Sequence changes in a nanobody against a Flavobacteriales DUF3253 protein

The target is a DUF3253 domain-containing protein from Flavobacteriales, and the sequence used here may be just one domain of it. The site is a patch of helix and loop that mixes hydrophobic and charged side chains.

Target sequence: MSEIIRNAHLKFAKDRGFEKTFCPSEVARELFPDIWREKMDEVRNVAQELINENLIEVSQKGEIKNQNISKLIGPIRLRLKKPL

Starting nanobody (VHH): EVQLVESGGGLVQPGGSLRLSCAASGFTFSDYVMSWVRQAPGKGLEWVAVIGASGVFTDYVDSVKGRFTISRDNAKKSLYLQMNSLRAEDTAVYYCARVPYVGSSLSSFGIDVRGQGTLVTVSS

Structure prediction before any mutation:
């Protein structure tokens, strides 16, 4: 399960590059279109794993956030993180 | 009525290419993960490729990675499989399939509707 969700995040991130963002719901809708709301917690958890690995970063209202996604209130955006 | 109609199969030599198409009707195509599956003579059904609802996520069985490309056009309600570098072992009836859920692994997603299939024969 998490391998598929992980790979979908990375695909969206790579397609958008370093300057454009995507949201976790795009991943959920891609893989689980009928039940995407029920999958949002799992999808956000996988996004946090990728943030911990320095592969993607999270922002709200244009600001990069260092808090765990579970502590952020409201819509978030994800983006590919530049190496190094 | 939900319908999936495959086309584009035929006889081709090893190393050749074919492009399969699937026309969908009777449902909101863009709301579904889609797949190509195949059945070789005397064998069971094998998944070949899967594509997410918007076409961003794709995955393939290892034996076709690098040779086959799944794609979709949601505006045309169509699913495609580009098959390159075809081999004799790719000979099968190919089915367009609707996926109502993606399971915990790639080999466990379900299929609720499939078409009648299109025959691909790879032979010298």

Residues are numbered sequentially along each chain, not by an antibody scheme. The site comprises target I4, N7, A8, K11, F12, D15, R29, E30 and L31 in helices, and M1, F32, P33 and D34 in loops. Nothing here is measured: every structure and every effect comes from a computer prediction.

At the start, binder A53, S54, G55, V56 and F57 in CDR2 all hydrogen-bond to target E30. Binder A53 also rests against target E30 and P33, V56 against K11 and F12, and F57 against I4, A8, E30 and L31. V33 in CDR1 meets target L31 and P33, and L106 in CDR3 meets target I4. All changes are in the binder, and each mutant is made from and compared with the parent sequence, meaning the best design so far.

Mutant 1 is S104->D, at a CDR3 serine with no stable contact to the target. Predicted affinity rises, and D104 enters the parent sequence. The aspartate only grazes target I4, but binder V102 now packs against target F32. The benefit may therefore be indirect, through the way the loop sits.

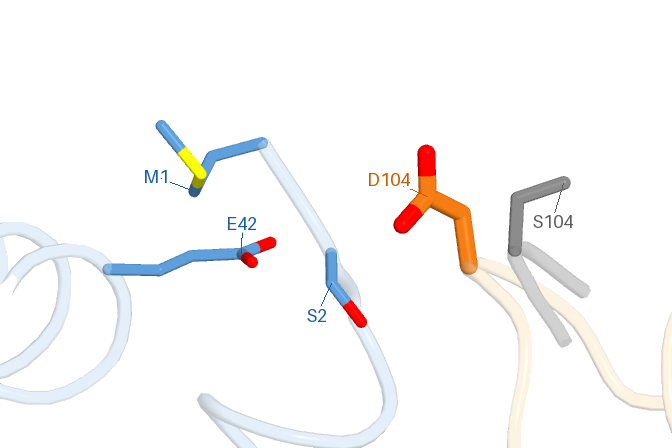
S104->D with target M1, S2 and E42, showing the old side chain in gray, the new one in orange and target residues in blue. Each close-up shows one of several predicted models, with close polar atoms joined by dashes; the text counts only contacts that most of the models share.

Mutant 2 is L106->H in CDR3, where the leucine lightly touches target I4. It is predicted to bind worse, so leucine stays. Histidine makes only faint contact with target E3 and I4. A more polar side chain may be a poorer neighbor for that isoleucine.

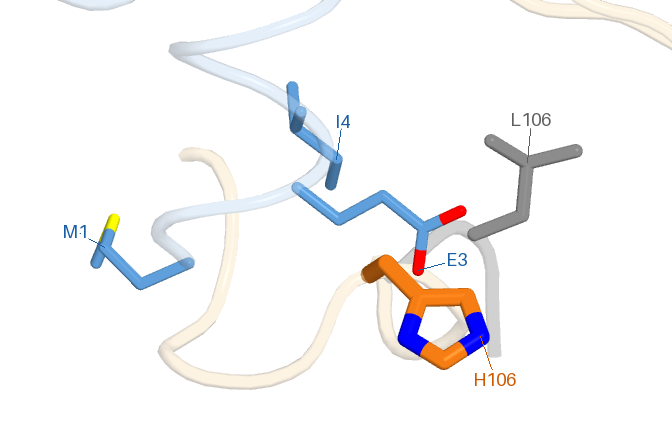
L106->H near target M1, E3 and I4, with the old binder laid onto the new pose.

Mutant 3 combines G55->K and F57->Y in CDR2. Both old residues hydrogen-bond to target E30 through their backbones, and the phenylalanine lies against target I4, N7, A8, E30 and L31. Predicted affinity falls sharply, and neither change is kept. K55 loses the backbone bond and just brushes E30, while Y57 retains the phenylalanine's contacts and binder V56 gains packing on E30. The lost bond is a plausible cause, but so is a tyrosine hydroxyl in largely nonpolar surroundings.

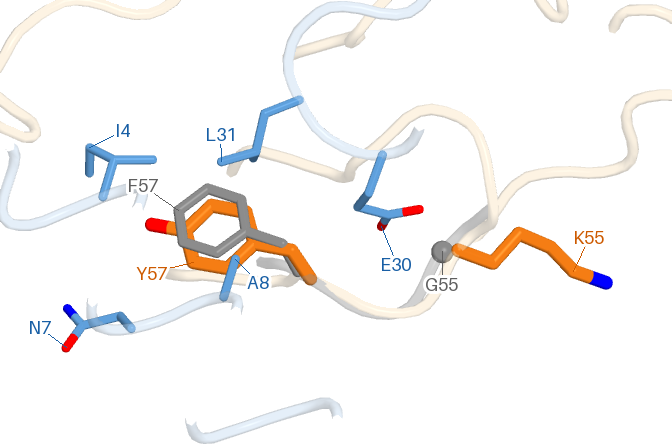
F57->Y and G55->K with target I4, N7, A8, E30 and L31.

Mutant 4 makes P100->K and S105->H in CDR3. The proline grazes target D34, and the serine grazes target I4. The pair is predicted to bind better, and both changes carry forward. K100 has no lasting target contact, and H105 only skims target E3 and I4. These contacts do not explain the gain, and neither change can be credited alone.

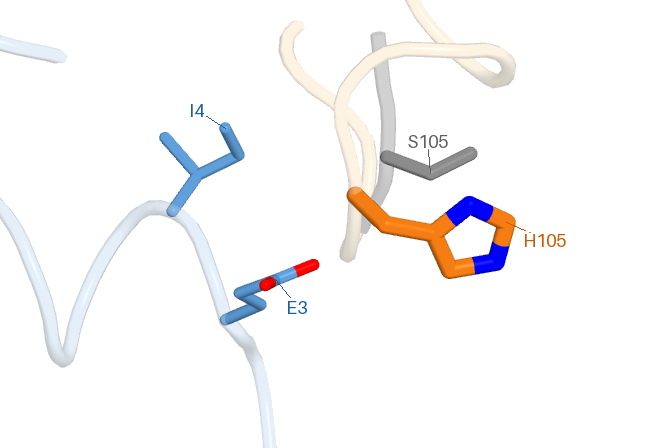
S105->H beside target E3 and I4.

Mutant 5 pairs V102->W with F109->L, also in CDR3. The valine sits against target F32 and the phenylalanine against target I4. Predicted affinity rises, so both changes join the parent sequence. W102 spreads over target M1, I4, L31 and F32 and hydrogen-bonds to the L31 backbone, while L109 makes no consistent contact. Binder D104 also no longer lies near the like charge of target E42. Tryptophan seems suited to this patch, with a broad ring for the hydrophobic side chains and an NH for a backbone carbonyl, though its effect is not separated from that of F109->L.

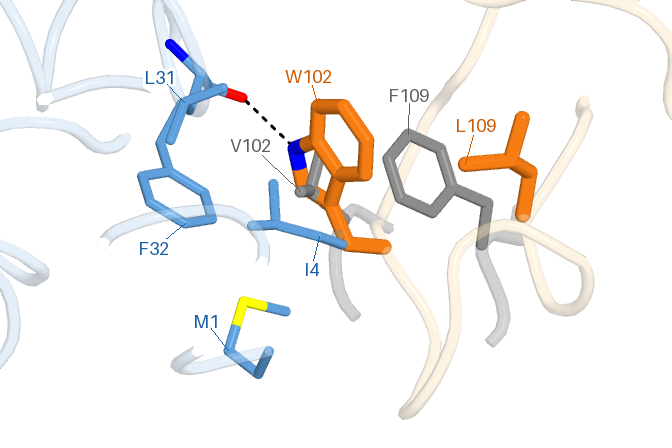
V102->W and F109->L with target M1, I4, L31 and F32.

Mutant 6 has V33->S in CDR1 and G52->A in CDR2. The valine rests on target L31, and the glycine lightly touches target E30. It is predicted to bind far worse and is dropped. The complex cannot be placed reliably, so the new contacts are unknown. Serine may give up useful hydrophobic packing, the alanine methyl may crowd the loop around E30, or both.

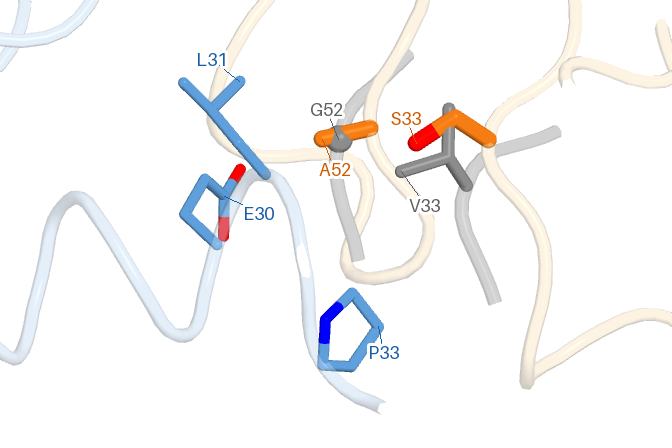
V33->S and G52->A with target E30, L31 and P33.

Mutant 7 makes G52->P and L106->I, replacing the glycine at the edge of target E30 and the leucine that now packs against target I4. The fall in predicted affinity is large, and the parent sequence stands. No trustworthy pose emerges. Proline restricts the backbone and lacks an amide hydrogen, so it could distort CDR2, but this pair alone cannot show which change is responsible.

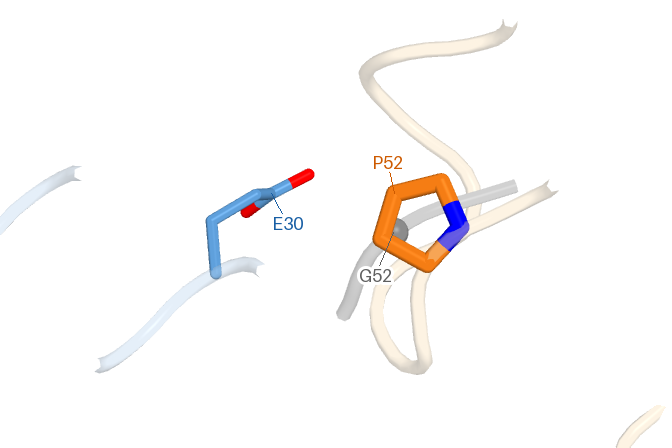
G52->P beside target E30.

Mutant 8 is L106->I by itself, at the leucine lying on target I4. Predicted affinity is about the same, and leucine is retained. Isoleucine covers I4 as well, as expected of a similar hydrophobic side chain. This points to G52->P as the source of the loss in mutant 7.

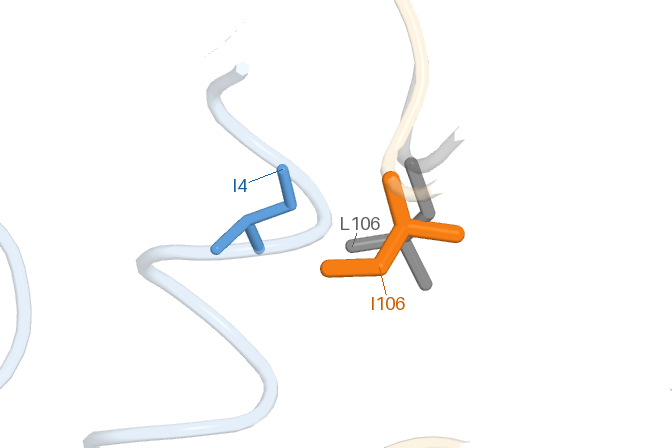
L106->I beside target I4.

Mutant 9 combines S54->H in CDR2 with L106->W in CDR3. The serine hydrogen-bonds to target E30 through both backbone and side chain, and the leucine contacts target I4. The mutant is predicted to bind about as well as the parent sequence and is not adopted. H54 keeps the backbone bond and trades the side-chain bond for packing on E30, which binder V56 now also rests against. W106 has no persistent target contact. Unless the changes offset each other, neither the serine hydroxyl nor the leucine's packing appears essential in this background.

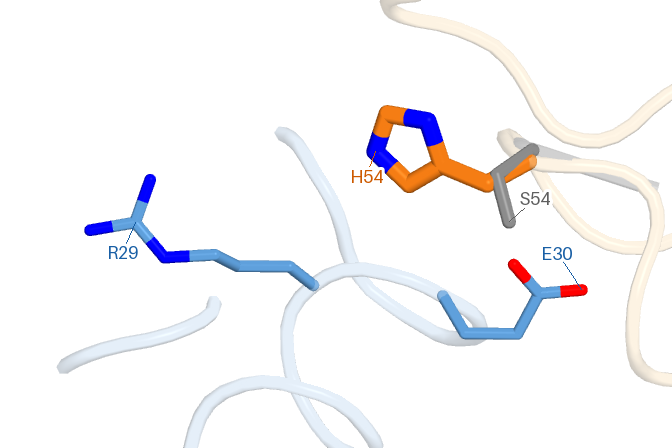
S54->H with target R29 and E30.

Mutant 10 makes G55->R and V56->I in CDR2. The glycine backbone bonds to target E30, while the valine backbone bonds to target K11 and E30 and its side chain lies on K11 and F12. Predicted affinity falls, and both changes are discarded. The backbone bonds to E30 survive and I56 still covers K11 and F12, but the bond to K11 is gone. Added bulk at either position may shift the turn, and arginine may also be unwelcome near the positive K11.

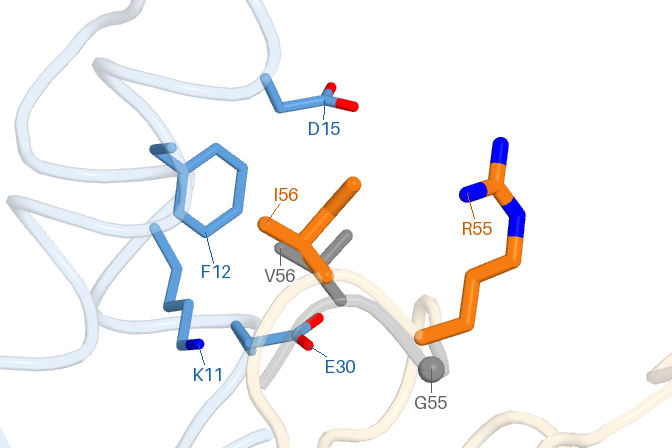
V56->I and G55->R with target K11, F12, D15 and E30.

Mutant 11 pairs V56->Y with W102->M. The valine engages target K11, F12 and E30, and the tryptophan covers target M1, I4, L31 and F32. This mutant is predicted to bind much worse, leaving the parent sequence as it is. Y56 adds packing and a hydrogen bond to target D15, and binder D59 gains a bond to target N7. However, M102 reaches only I4 and F32 and has no bond to L31, and the backbone bonds from binder position 56 to K11 and from binder G55 to E30 disappear. The new polar contacts apparently cannot make up for thinner hydrophobic coverage, a disturbed CDR2, or the two together.

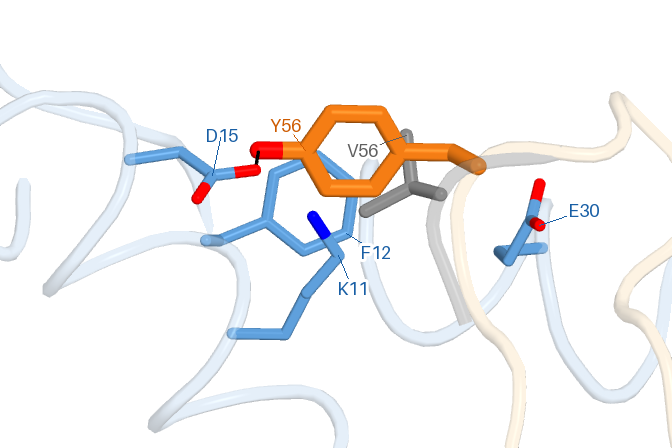
V56->Y with target K11, F12, D15 and E30.

Mutant 12 is F57->Q, at the CDR2 ring that contacts target I4, N7, A8, E30 and L31. Predicted affinity falls steeply, and phenylalanine stays. The pose is too uncertain to read contacts from. The likely reason is that a flexible, polar glutamine cannot replace an aromatic ring among the nonpolar side chains of I4, A8 and L31.

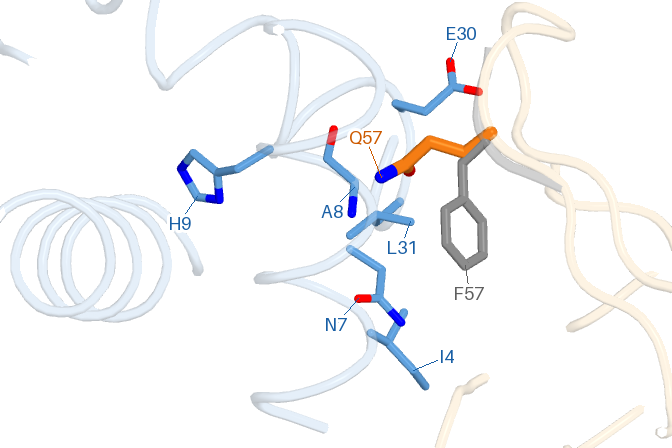
F57->Q laid onto the earlier design's pose, with target I4, N7, A8, H9, E30 and L31.

Mutant 13 is G103->D, at a CDR3 glycine that just reaches target M1. It is predicted to bind far worse and is set aside. The aspartate finds no stable partner on the target, and losing so faint a contact hardly explains the result. Glycine may allow a backbone shape that positions binder W102, or a negative charge next to binder D104 may unsettle the loop.

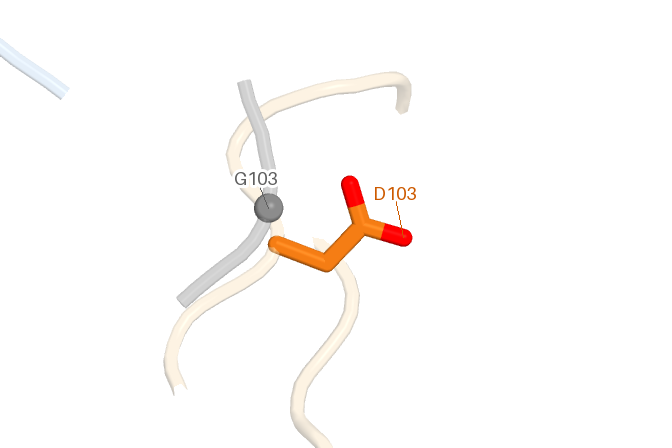
G103->D, with no target residue close enough to be drawn.

Mutant 14 is D31->N in CDR1, where the aspartate brushes target P33. Predicted affinity holds roughly level, and the change is not kept. Asparagine makes the same glancing contact, which suggests that the charge matters little at this edge of the interface.

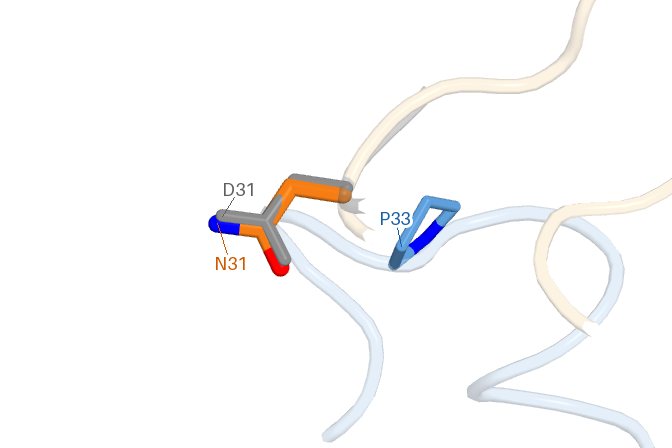
D31->N beside target P33.

Mutant 15 is Y32->S, at a CDR1 tyrosine that also lightly touches target P33. Predicted binding is essentially unchanged, and the parent sequence keeps tyrosine. Serine still skims P33, and binder V33 gains packing on that proline. The aromatic ring probably contributes little to the interface.

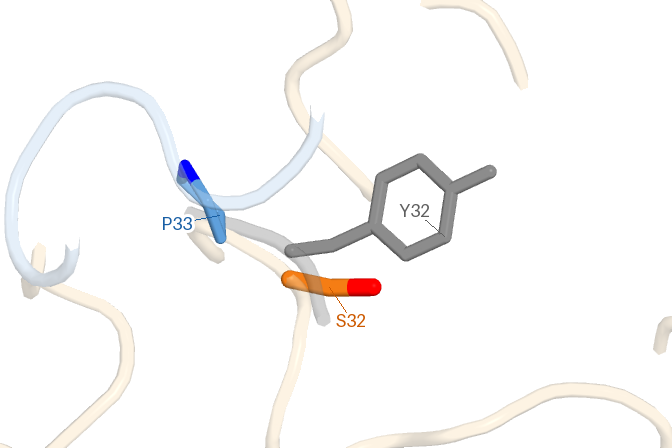
Y32->S beside target P33.

Mutant 16 makes S54->K and G55->R in CDR2. Both old residues bond to target E30 through the backbone, and the serine does so through its hydroxyl too. Predicted affinity falls a long way, and neither change carries forward. K54 keeps only the backbone bond and R55 scarcely reaches E30, although binder V56 gains packing there. Neither positive side chain forms a salt bridge with the glutamate, which seems better served by a compact turn of hydrogen-bond donors than by long cationic groups nearby.

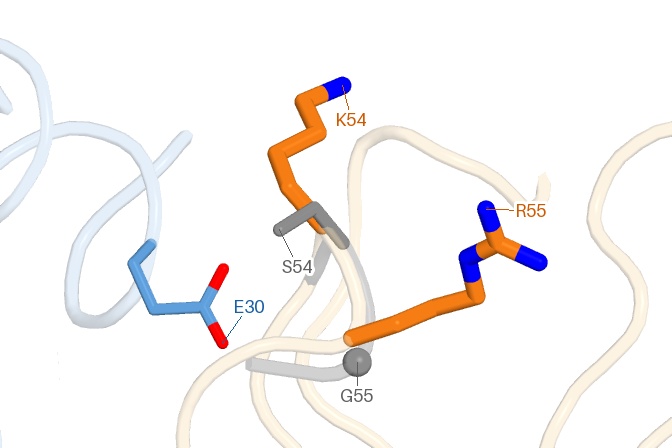
S54->K and G55->R beside target E30.

The best design overall is mutant 5, which carries P100->K, V102->W, S104->D, S105->H and F109->L. It is predicted to bind far better than the starting nanobody, and its interface is modelled with confidence.

Final sequence: EVQLVESGGGLVQPGGSLRLSCAASGFTFSDYVMSWVRQAPGKGLEWVAVIGASGVFTDYVDSVKGRFTISRDNAKKSLYLQMNSLRAEDTAVYYCARVKYWGDHLSSLGIDVRGQGTLVTVSS

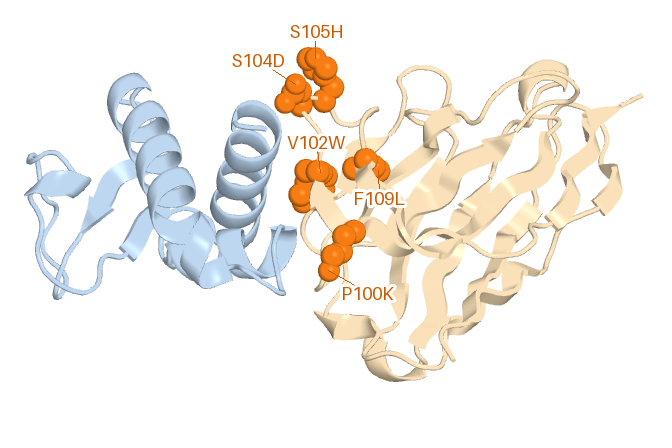
The whole final complex, with the target in pale blue, the binder in pale orange and the side chains that differ from the start as orange spheres.

The predictions favor a binder that holds target E30 with the CDR2 backbone from positions 53 to 57 and covers the adjacent hydrophobic surface with aromatic rings. Phenylalanine is favored at binder position 57, against target I4, A8 and L31. Tryptophan appears to suit position 102, spanning target M1, I4, L31 and F32, although it is only ever changed alongside another residue. Binder V33 on target L31 and V56 on target K11 and F12 supply compact hydrophobic support. Binder K100, D104, H105 and L109 accompany gains in predicted affinity without firm contacts of their own.

The predictions leave room for variation at binder positions 31 and 32, for histidine at 54, and for other hydrophobic side chains at 106. They disfavor glutamine at 57, aspartate at 103, histidine at 106 and proline at 52. On the weaker evidence of paired changes, they also disfavor long positive side chains at 55 and extra bulk at 56. Every mutant that replaces binder G52, G55 or G103 is predicted to bind worse, so the favored design keeps those glycines.